The target is a putative Cro-like protein from Lactobacillaceae. Its site spans helices and neighboring loops, and the binder is a 126-residue nanobody.

Target: MKKEINLALIRERRLKRGFSNEDMAKSLGLASSDKYFRREHGIYKFQASELPALSKKLGIPLEKFFI

Starting nanobody: QVQLVESGGGLVQAGDSLRLSCAASGRTPDDYVMGWFRQALGKEREFVAVIEWISGNTYYTDSVKGRFTISRDNAKNTVYLQMNSLKPEDTAVYYCARKDLPPPGSGPVRNTPWYWGQGTQVTVSS

The two are predicted to dock like this:
């Protein structure tokens, strides 16, 4: 069974830490802020290779991303 | 129930401008993203432009940057897409879309869905 990523948690923590979509894009190695925006809003999926950087940036353990 | 109604589509020539409108009715959450996707014949639906409602931040796909402008009218719960310098490759059905944003601390069990309008055809001839 494939687990979903809790995008709402990611957004809540990003806002609490004061990071912009551009800040997050840079941290994940994405070309632009709209590429991060697409991920946070479910238009495009976070890739597995991006999750460690996401975890580090937001201070969320990897297992906590999953619903 | 949320309803999204698009208007403003049509047939234009390359280089022309066109303005799309989308009005939302029904329940209005505190915050949401709203904007436009498009689907050309034989292609997947693609992101075009959105605005995050409270912040006013806008996001565009690369192929429309500098030509398209998204804007909003808070009082009318309406978004607009001003499309300038239209090209034949902009030909598509344009869909209005909205995604509600949960309040901070709500901890949703599942991600909130995108709501979609019926679409309006934009055709750009050479």
């Amino acid at each position: 069974m494939k687990k979903e990523i809790n995008l709402a948690l990611i957004r809540e923590r990003r806002l609490k830490r004061g990071f912009s979509n551009e800040d997050m894009a840079k941290s994940l190695g994405l070309a632009s802020s709209d590429k991060y925006f697409r991920r946070e809003h479910g238009i495009y999926k976070f890739q597995a290779s991006e999750l460690p950087a996401l975890s580090k940036k937001l201070g969320i353990p990897l297992e906590k991303f999953f619903i | 129930q949320v309803q999204l109604v698009e208007s403003g589509g049509g047939l234009v020539q390359a280089g022309d401008s066109l303005r799309l409108s989308c009005a939302a009715s029904g329940r209005t959450p505190d915050d949401y993203v709203m904007g436009w996707f498009r689907q050309a014949l034989g292609k997947e639906r693609e992101f075009v432009a959105v605005i995050e409602w409270i912040s006013g931040n806008t996001y565009y796909t690369d192929s429309v940057k500098g030509r398209f402008t998204i804007s909003r009218d808070n009082a009318k719960n309406t978004v607009y897409l001003q499309m300038n310098s239209l090209k034949p490759e902009d030909t598509a059905v344009y869909y209005c879309a909205r995604k509600d944003l949960p309040p901070p601390g709500s901890g949703p069990v599942r991600n909130t869905p995108w709501y979609w309008g019926q679409g309006t055809q934009v055709t750009v001839s050479s």

All structures and binding outcomes here are computed, not measured. Numbering runs sequentially along each chain, without an antibody scheme. Every swap is made in the binder, on the running best, which begins as the starting nanobody.

Q: Binder Y59, in CDR2, hydrogen-bonds to target N21 and lies against S33, D34 and F37. In CDR3, G105's backbone bonds to target E12, while V109 has no lasting partner. Is predicted binding increased, decreased or unchanged by Y59V, G105S and V109P?

A: About unchanged. P109 meets target A8, L9 and E12 and makes a backbone bond to N6, perhaps offsetting the lost bonds to N21 and E12.

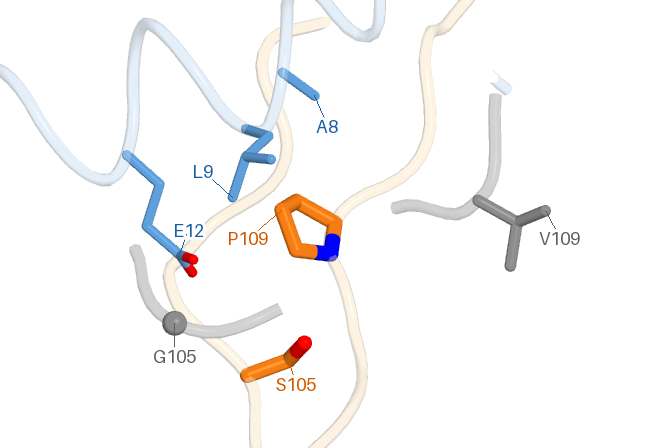
V109P and G105S near target A8, L9 and E12, with old side chains gray, new ones orange and target residues blue. Here and below, any dashes link polar atoms that lie close in one sampled model; the discussion ignores those that don't recur across predictions.

Q: Binder V33, in CDR1, touches target F37, and K99, in CDR3, touches target H41. What would you expect from V33H and K99Q, together with Y59F?

A: Expect weaker binding, likely. No reliable bound arrangement emerges, so contacts cannot explain the loss.

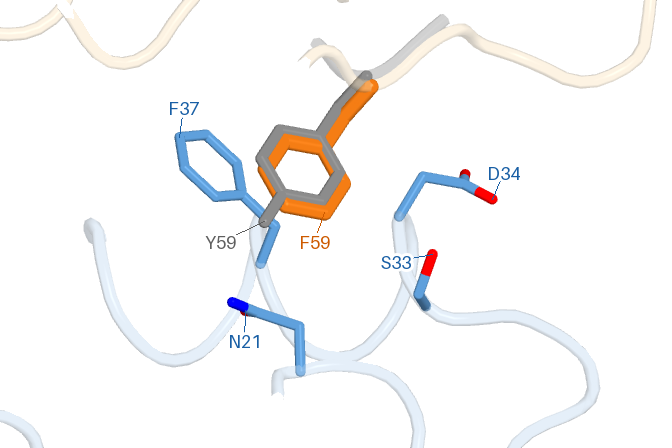
Y59F beside target N21, S33, D34 and F37.

Q: Would Y59V and V109P raise or lower predicted binding if G105, the partner of target E12, is left alone?

A: Neither, most likely. V59 keeps target D34 and F37 but loses N21, while P109 gains target N6, A8 and L9. Omitting G105S makes little difference.

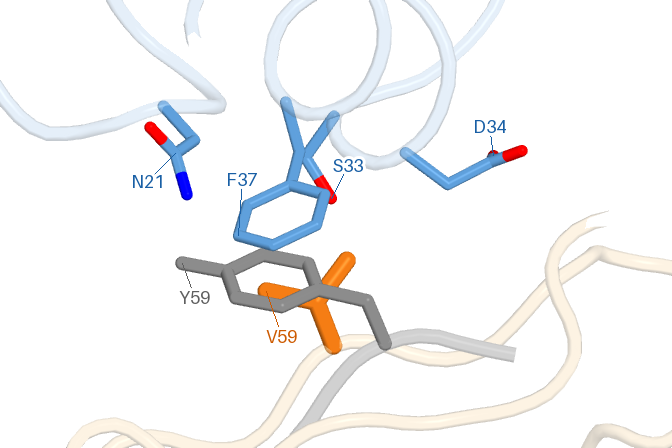
Y59V beside target N21, S33, D34 and F37.

Q: Of binder G105, P108 and V109, only the glycine steadily engages the target, at E12. Do G105R, P108V and V109L improve predicted binding, or are they a liability?

A: Neither; they are roughly neutral. L109 reaches target L9 and E12 and bonds to N6 through the backbone, possibly balancing the bond lost at 105.

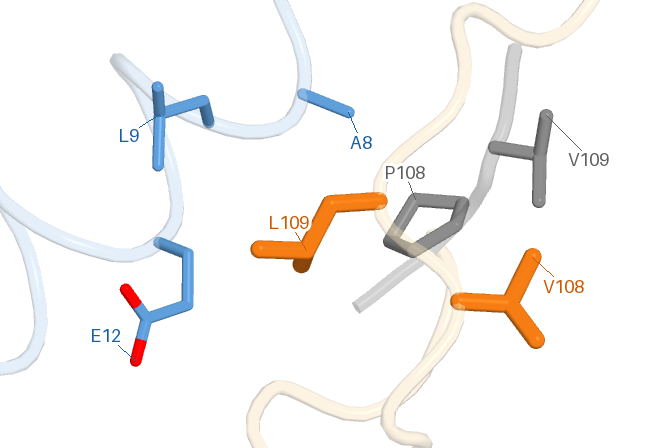
V109L and P108V near target A8, L9 and E12.

Q: Binder D31, in CDR1, forms a salt bridge with target R11, and Y59 bonds to target N21. How would you classify the effect of D31W with Y59T?

A: Predicted binding is decreased. W31 finds no stable partner, T59 retains only target F37, and binder E52 also loses its bridge to target R11. Losing both charge pairs plausibly contributes.

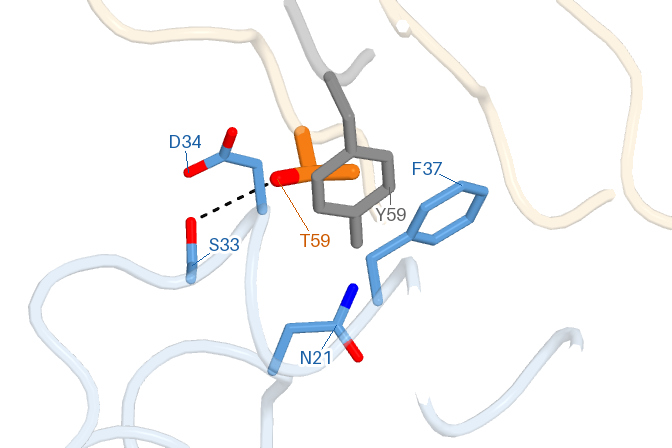
Y59T beside target N21, S33, D34 and F37.

Q: Binder N111, in CDR3, hydrogen-bonds to the backbone of target I5 and L7. What would you expect from N111S, combined with Y59P and G105F?

A: Probably weaker binding is to be expected. F105 lies against target E12, L15 and K16, but S111 only grazes target A8, and P59 lacks the N21 bond. The added packing may not repay the missing hydrogen bonds.

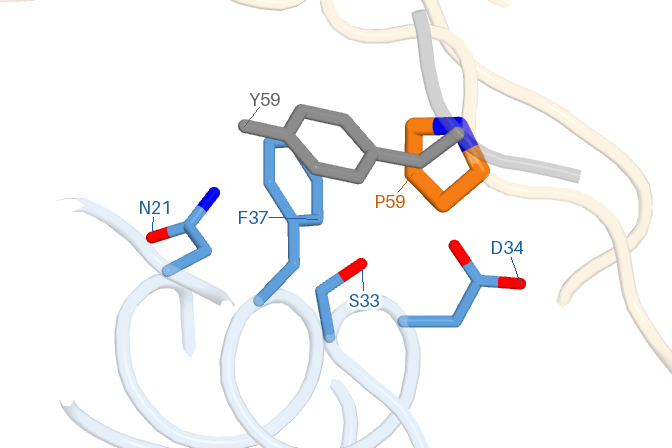
Y59P beside target N21, S33, D34 and F37.

Q: Binder V33 and Y59 both touch target F37. Relative to the running best, would V33F and Y59M be expected to raise or lower binding?

A: Lower it, most likely. The binder cannot be placed with confidence, so crowding by the larger ring at 33 is only a guess.

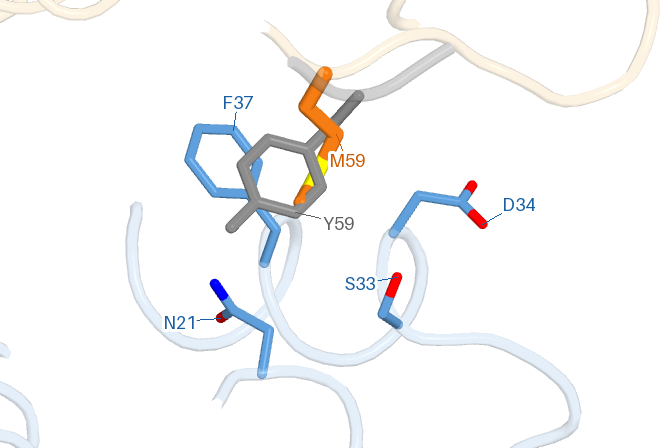
Y59M beside target N21, S33, D34 and F37.

Q: Binder V50, in CDR2, touches target F37, while W114, in CDR3, bonds to target H41's backbone and rests on I43. Is V50W with W114T an improvement or a liability?

A: It's a large predicted liability, with no dependable model of the complex. Tryptophan may overfill position 50, and threonine may be too short to replace the ring at 114.

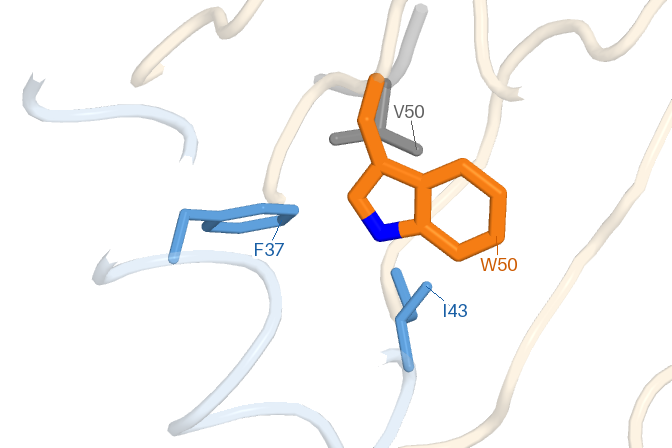
V50W near target F37 and I43.

Q: Binder K99 lies against target H41, and N111 holds the target's backbone at I5 and L7. Classify the effect of K99D and N111M.

A: Predicted binding is greatly decreased, and the bound position is uncertain. Either reversing the charge or removing asparagine's hydrogen-bonding amide could be responsible.

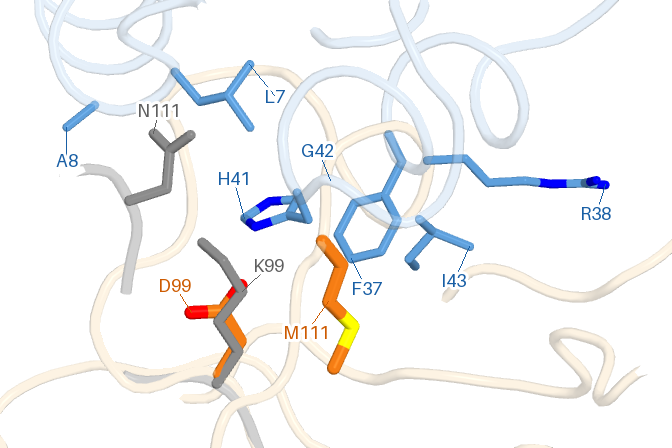
N111M and K99D overlaid on the earlier pose, near target L7, A8, F37 and H41.

Q: Binder N57, in CDR2, has no regular contact, and L101, in CDR3, touches target R11. What would you expect from N57K and L101Y?

A: Expect stronger binding, probably; this variant becomes the running best. Y101 keeps target R11 and adds packing and a hydrogen bond with H41, a double role that suits a ring bearing a hydroxyl. K57 has no steady partner, which points to tyrosine without isolating it.

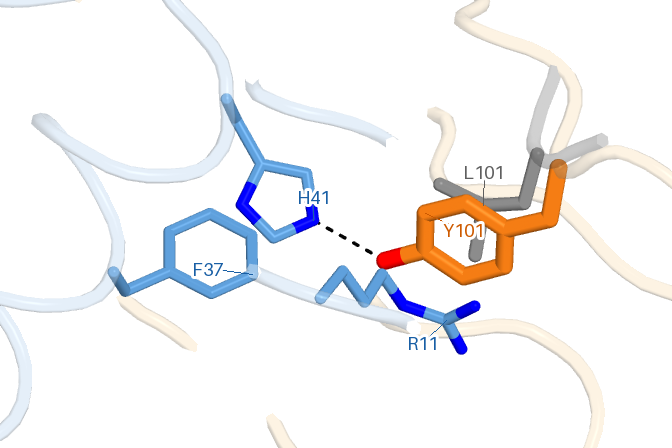
L101Y among target R11, F37 and H41.

Q: Binder Y101 now engages target R11 and H41, while T112, in CDR3, makes no lasting contact. Would Y101L and T112G raise or lower predicted binding?

A: Lower it sharply. L101 keeps only target R11, and binder V109 and N111 lose contacts they had acquired with target L9, E12 and E4. Glycine may loosen the loop, compounding the loss of the ring.

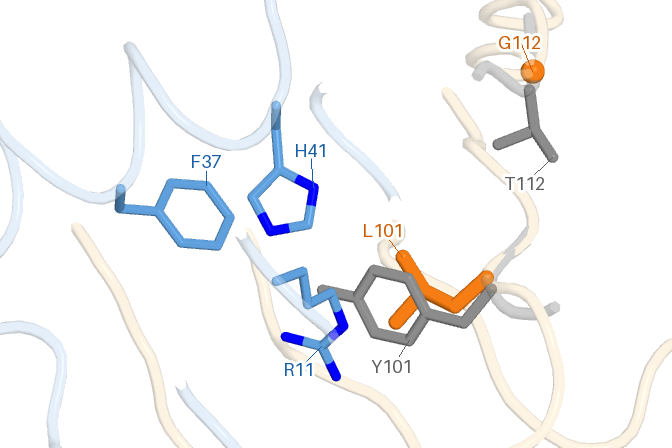
Y101L and T112G, with target R11, F37 and H41.

Q: Binder V109 currently rests on target A8, L9 and E12, and Y101 bonds to target H41. Do Y101N and V109I help or hurt?

A: They are a predicted liability. I109 keeps those neighbors and adds a backbone bond to target N6, but N101 touches only target R11. Again, losing H41 seems costly.

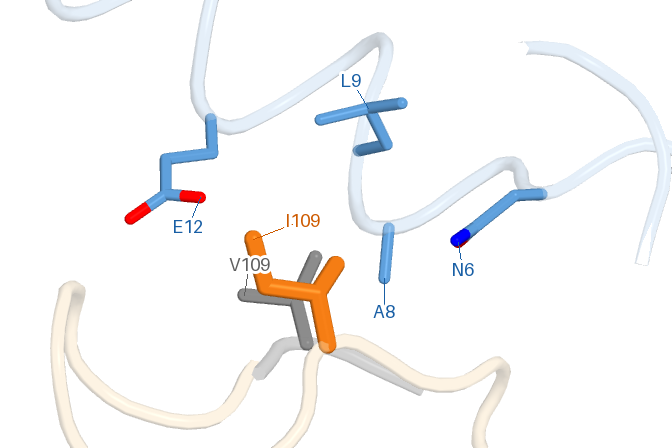
V109I beside target N6, A8, L9 and E12.

Q: In the running best, D31 only brushes target R11, and R110 skims target N6 and A8. Binder N111 bonds to target E4 and the backbone of I5, L7 and A8. How would you classify D31R, R110L and N111F?

A: Predicted binding is greatly decreased, with no trustworthy placement. Phenylalanine cannot supply the amide's bonds, and R31 may repel target R11.

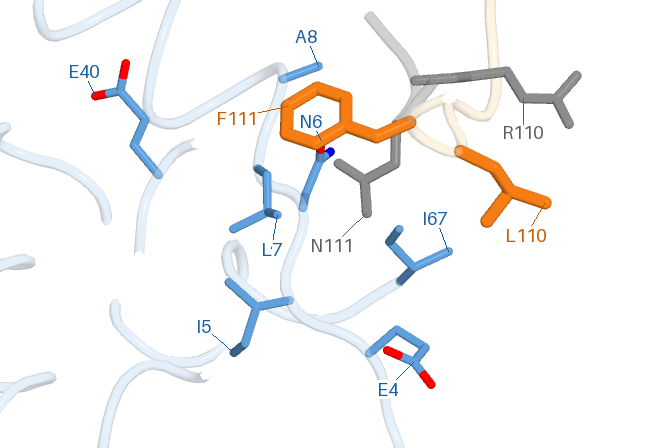
N111F and R110L near target E4, I5, N6, L7 and A8.

Q: What would you expect if the same light contact with target R11 and network of backbone bonds met D31W and N111R instead?

A: Expect much weaker binding. No convincing complex results. Arginine can donate hydrogen bonds but is probably too long for asparagine's place, though D31W may share the blame.

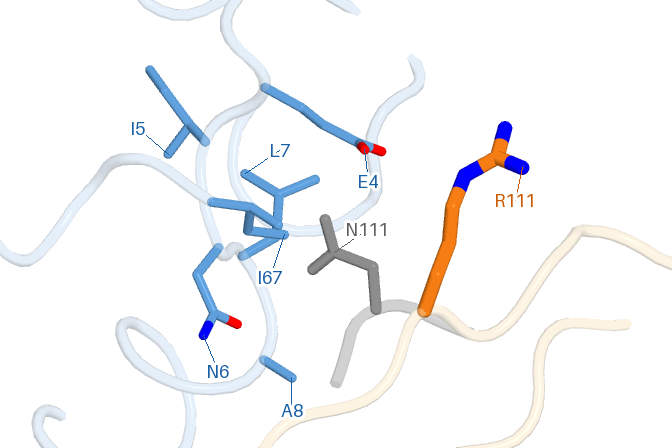
N111R overlaid on the earlier pose, near target I5, N6, L7 and A8.

Q: Binder V33 sits against target F37 and H41, with R110 at the edge of target N6 and A8. Would V33L and R110F raise or lower predicted binding?

A: Lower it, most likely. Both new residues keep the same neighbors, and small shifts elsewhere offer no clear explanation.

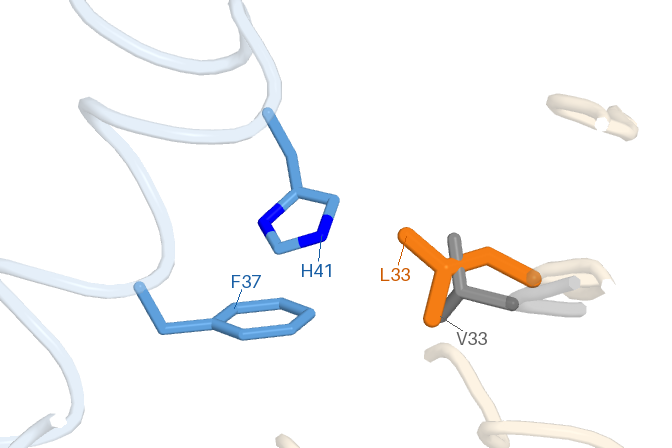
V33L beside target F37 and H41.

Q: Binder Y59 bonds to target N21 and touches D34 and F37, while V109 meets target A8, L9 and E12. With K57 and Y101 present, are Y59V and V109P an improvement or a liability?

A: They improve predicted binding and join the running best. V59 gives up target N21, P109 adds a backbone bond to target N6, and binder D31 bridges to target R11 again. Proline may steady CDR3, but this pair was neutral earlier, so its value apparently depends on the surrounding sequence.

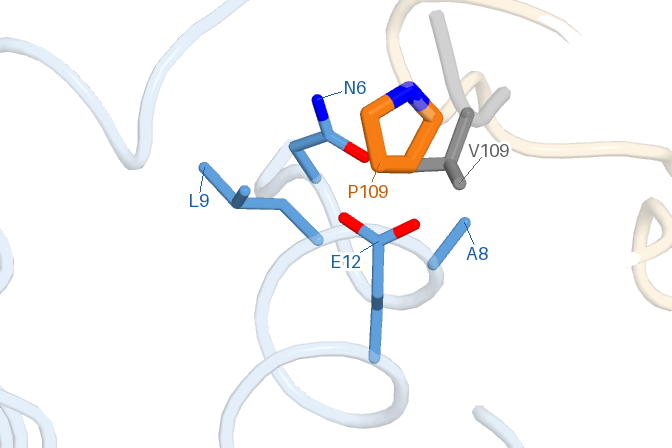
V109P beside target N6, A8, L9 and E12.

Q: Binder D31 and E52 both pair with target R11. E52, in CDR2, also touches target F37, bonds to H41 and lies near the like-charged E40. Classify the effect of D31P and E52S.

A: Predicted binding is greatly decreased. Neither replacement holds on to the target, suggesting that the acids' contacts outweigh any repulsion from E40.

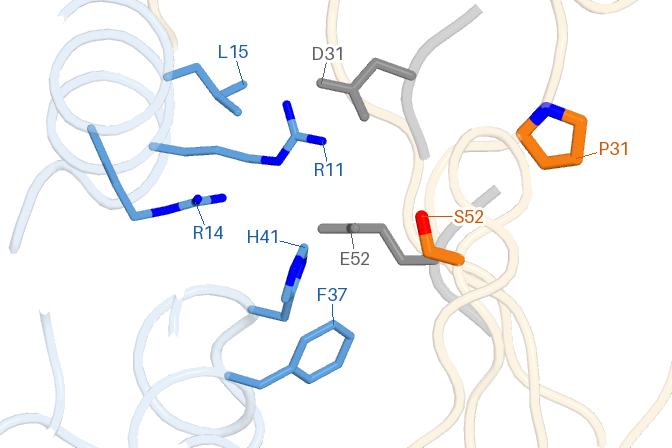
E52S and D31P near target R11, F37 and H41.

Q: Binder G105, P108 and T112, all in CDR3, now lack steady partners. What would you expect from G105S, P108V and T112E?

A: Expect stronger binding, probably; all three are carried forward. S105 just brushes target E12, V108 grazes target N6, and E112 stays unengaged, while binder K99 gains target L7. These contacts explain little, though the loop's shape may have changed.

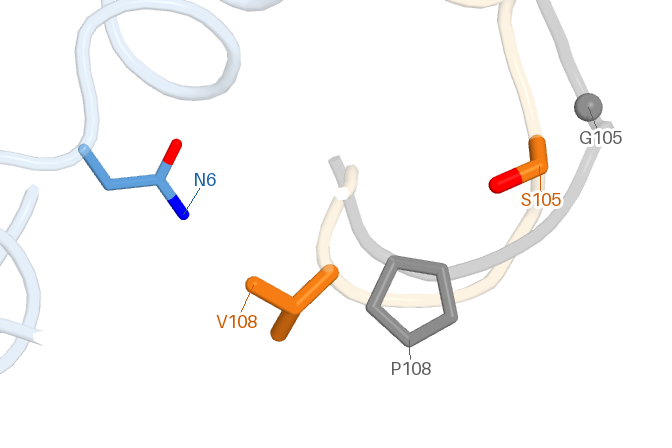
G105S and P108V, with target N6.

Q: Binder V59 lies against target D34 and F37, and P104, in CDR3, lightly touches target E12. Would V59Y and P104V be expected to raise or lower binding?

A: Lower it, by a wide margin. Y59 recovers the bond to target N21, but V104 has no stable contact and binder D31 loses its bridge to target R11. Removing proline may unsettle the loop, or tyrosine may shift the fit.

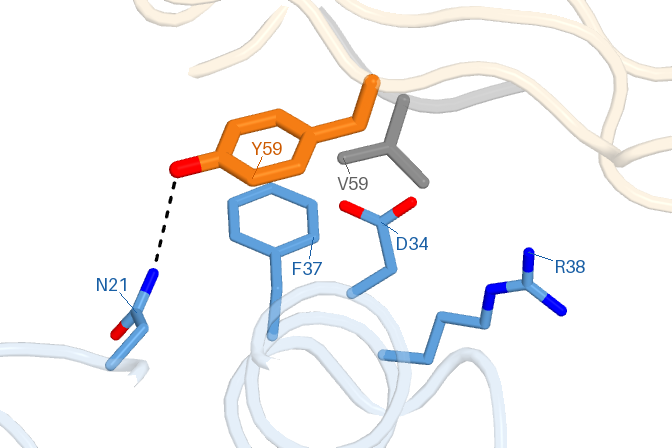
V59Y beside target N21, D34, F37 and R38.

The overall best carries N57K, Y59V, L101Y, G105S, P108V, V109P and T112E, and is predicted to bind far better than the start.

Final nanobody: QVQLVESGGGLVQAGDSLRLSCAASGRTPDDYVMGWFRQALGKEREFVAVIEWISGKTVYTDSVKGRFTISRDNAKNTVYLQMNSLKPEDTAVYYCARKDYPPPSSGVPRNEPWYWGQGTQVTVSS

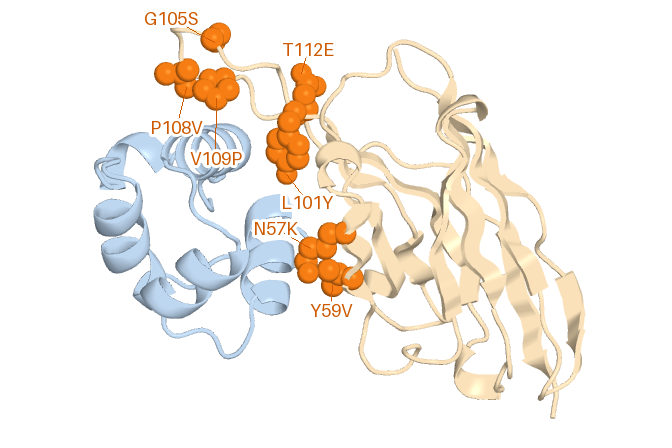
The final complex, with the target pale blue, the binder pale orange and side chains that differ from the start as orange spheres.

The predictions favor acidic binder residues at 31 and 52 facing target R11, tyrosine at 101 spanning target R11 and H41, and asparagine at 111 bonding to the target's backbone at I5, L7 and A8. Around target F37, H41 and I43, they favor keeping compact valines at binder 33 and 50 and tryptophan at 114. Binder V59 and P109 help as a pair once Y101 and K57 are present, and K57 ends up bridging to target D34. S105, V108 and E112 help as a group despite little direct contact.

The predictions argue against removing the acids, replacing Y101 or N111, enlarging 33 or 50, or risking a looser CDR3 at 104 or 112. Because every variant combines swaps, each preference for a single position remains an inference.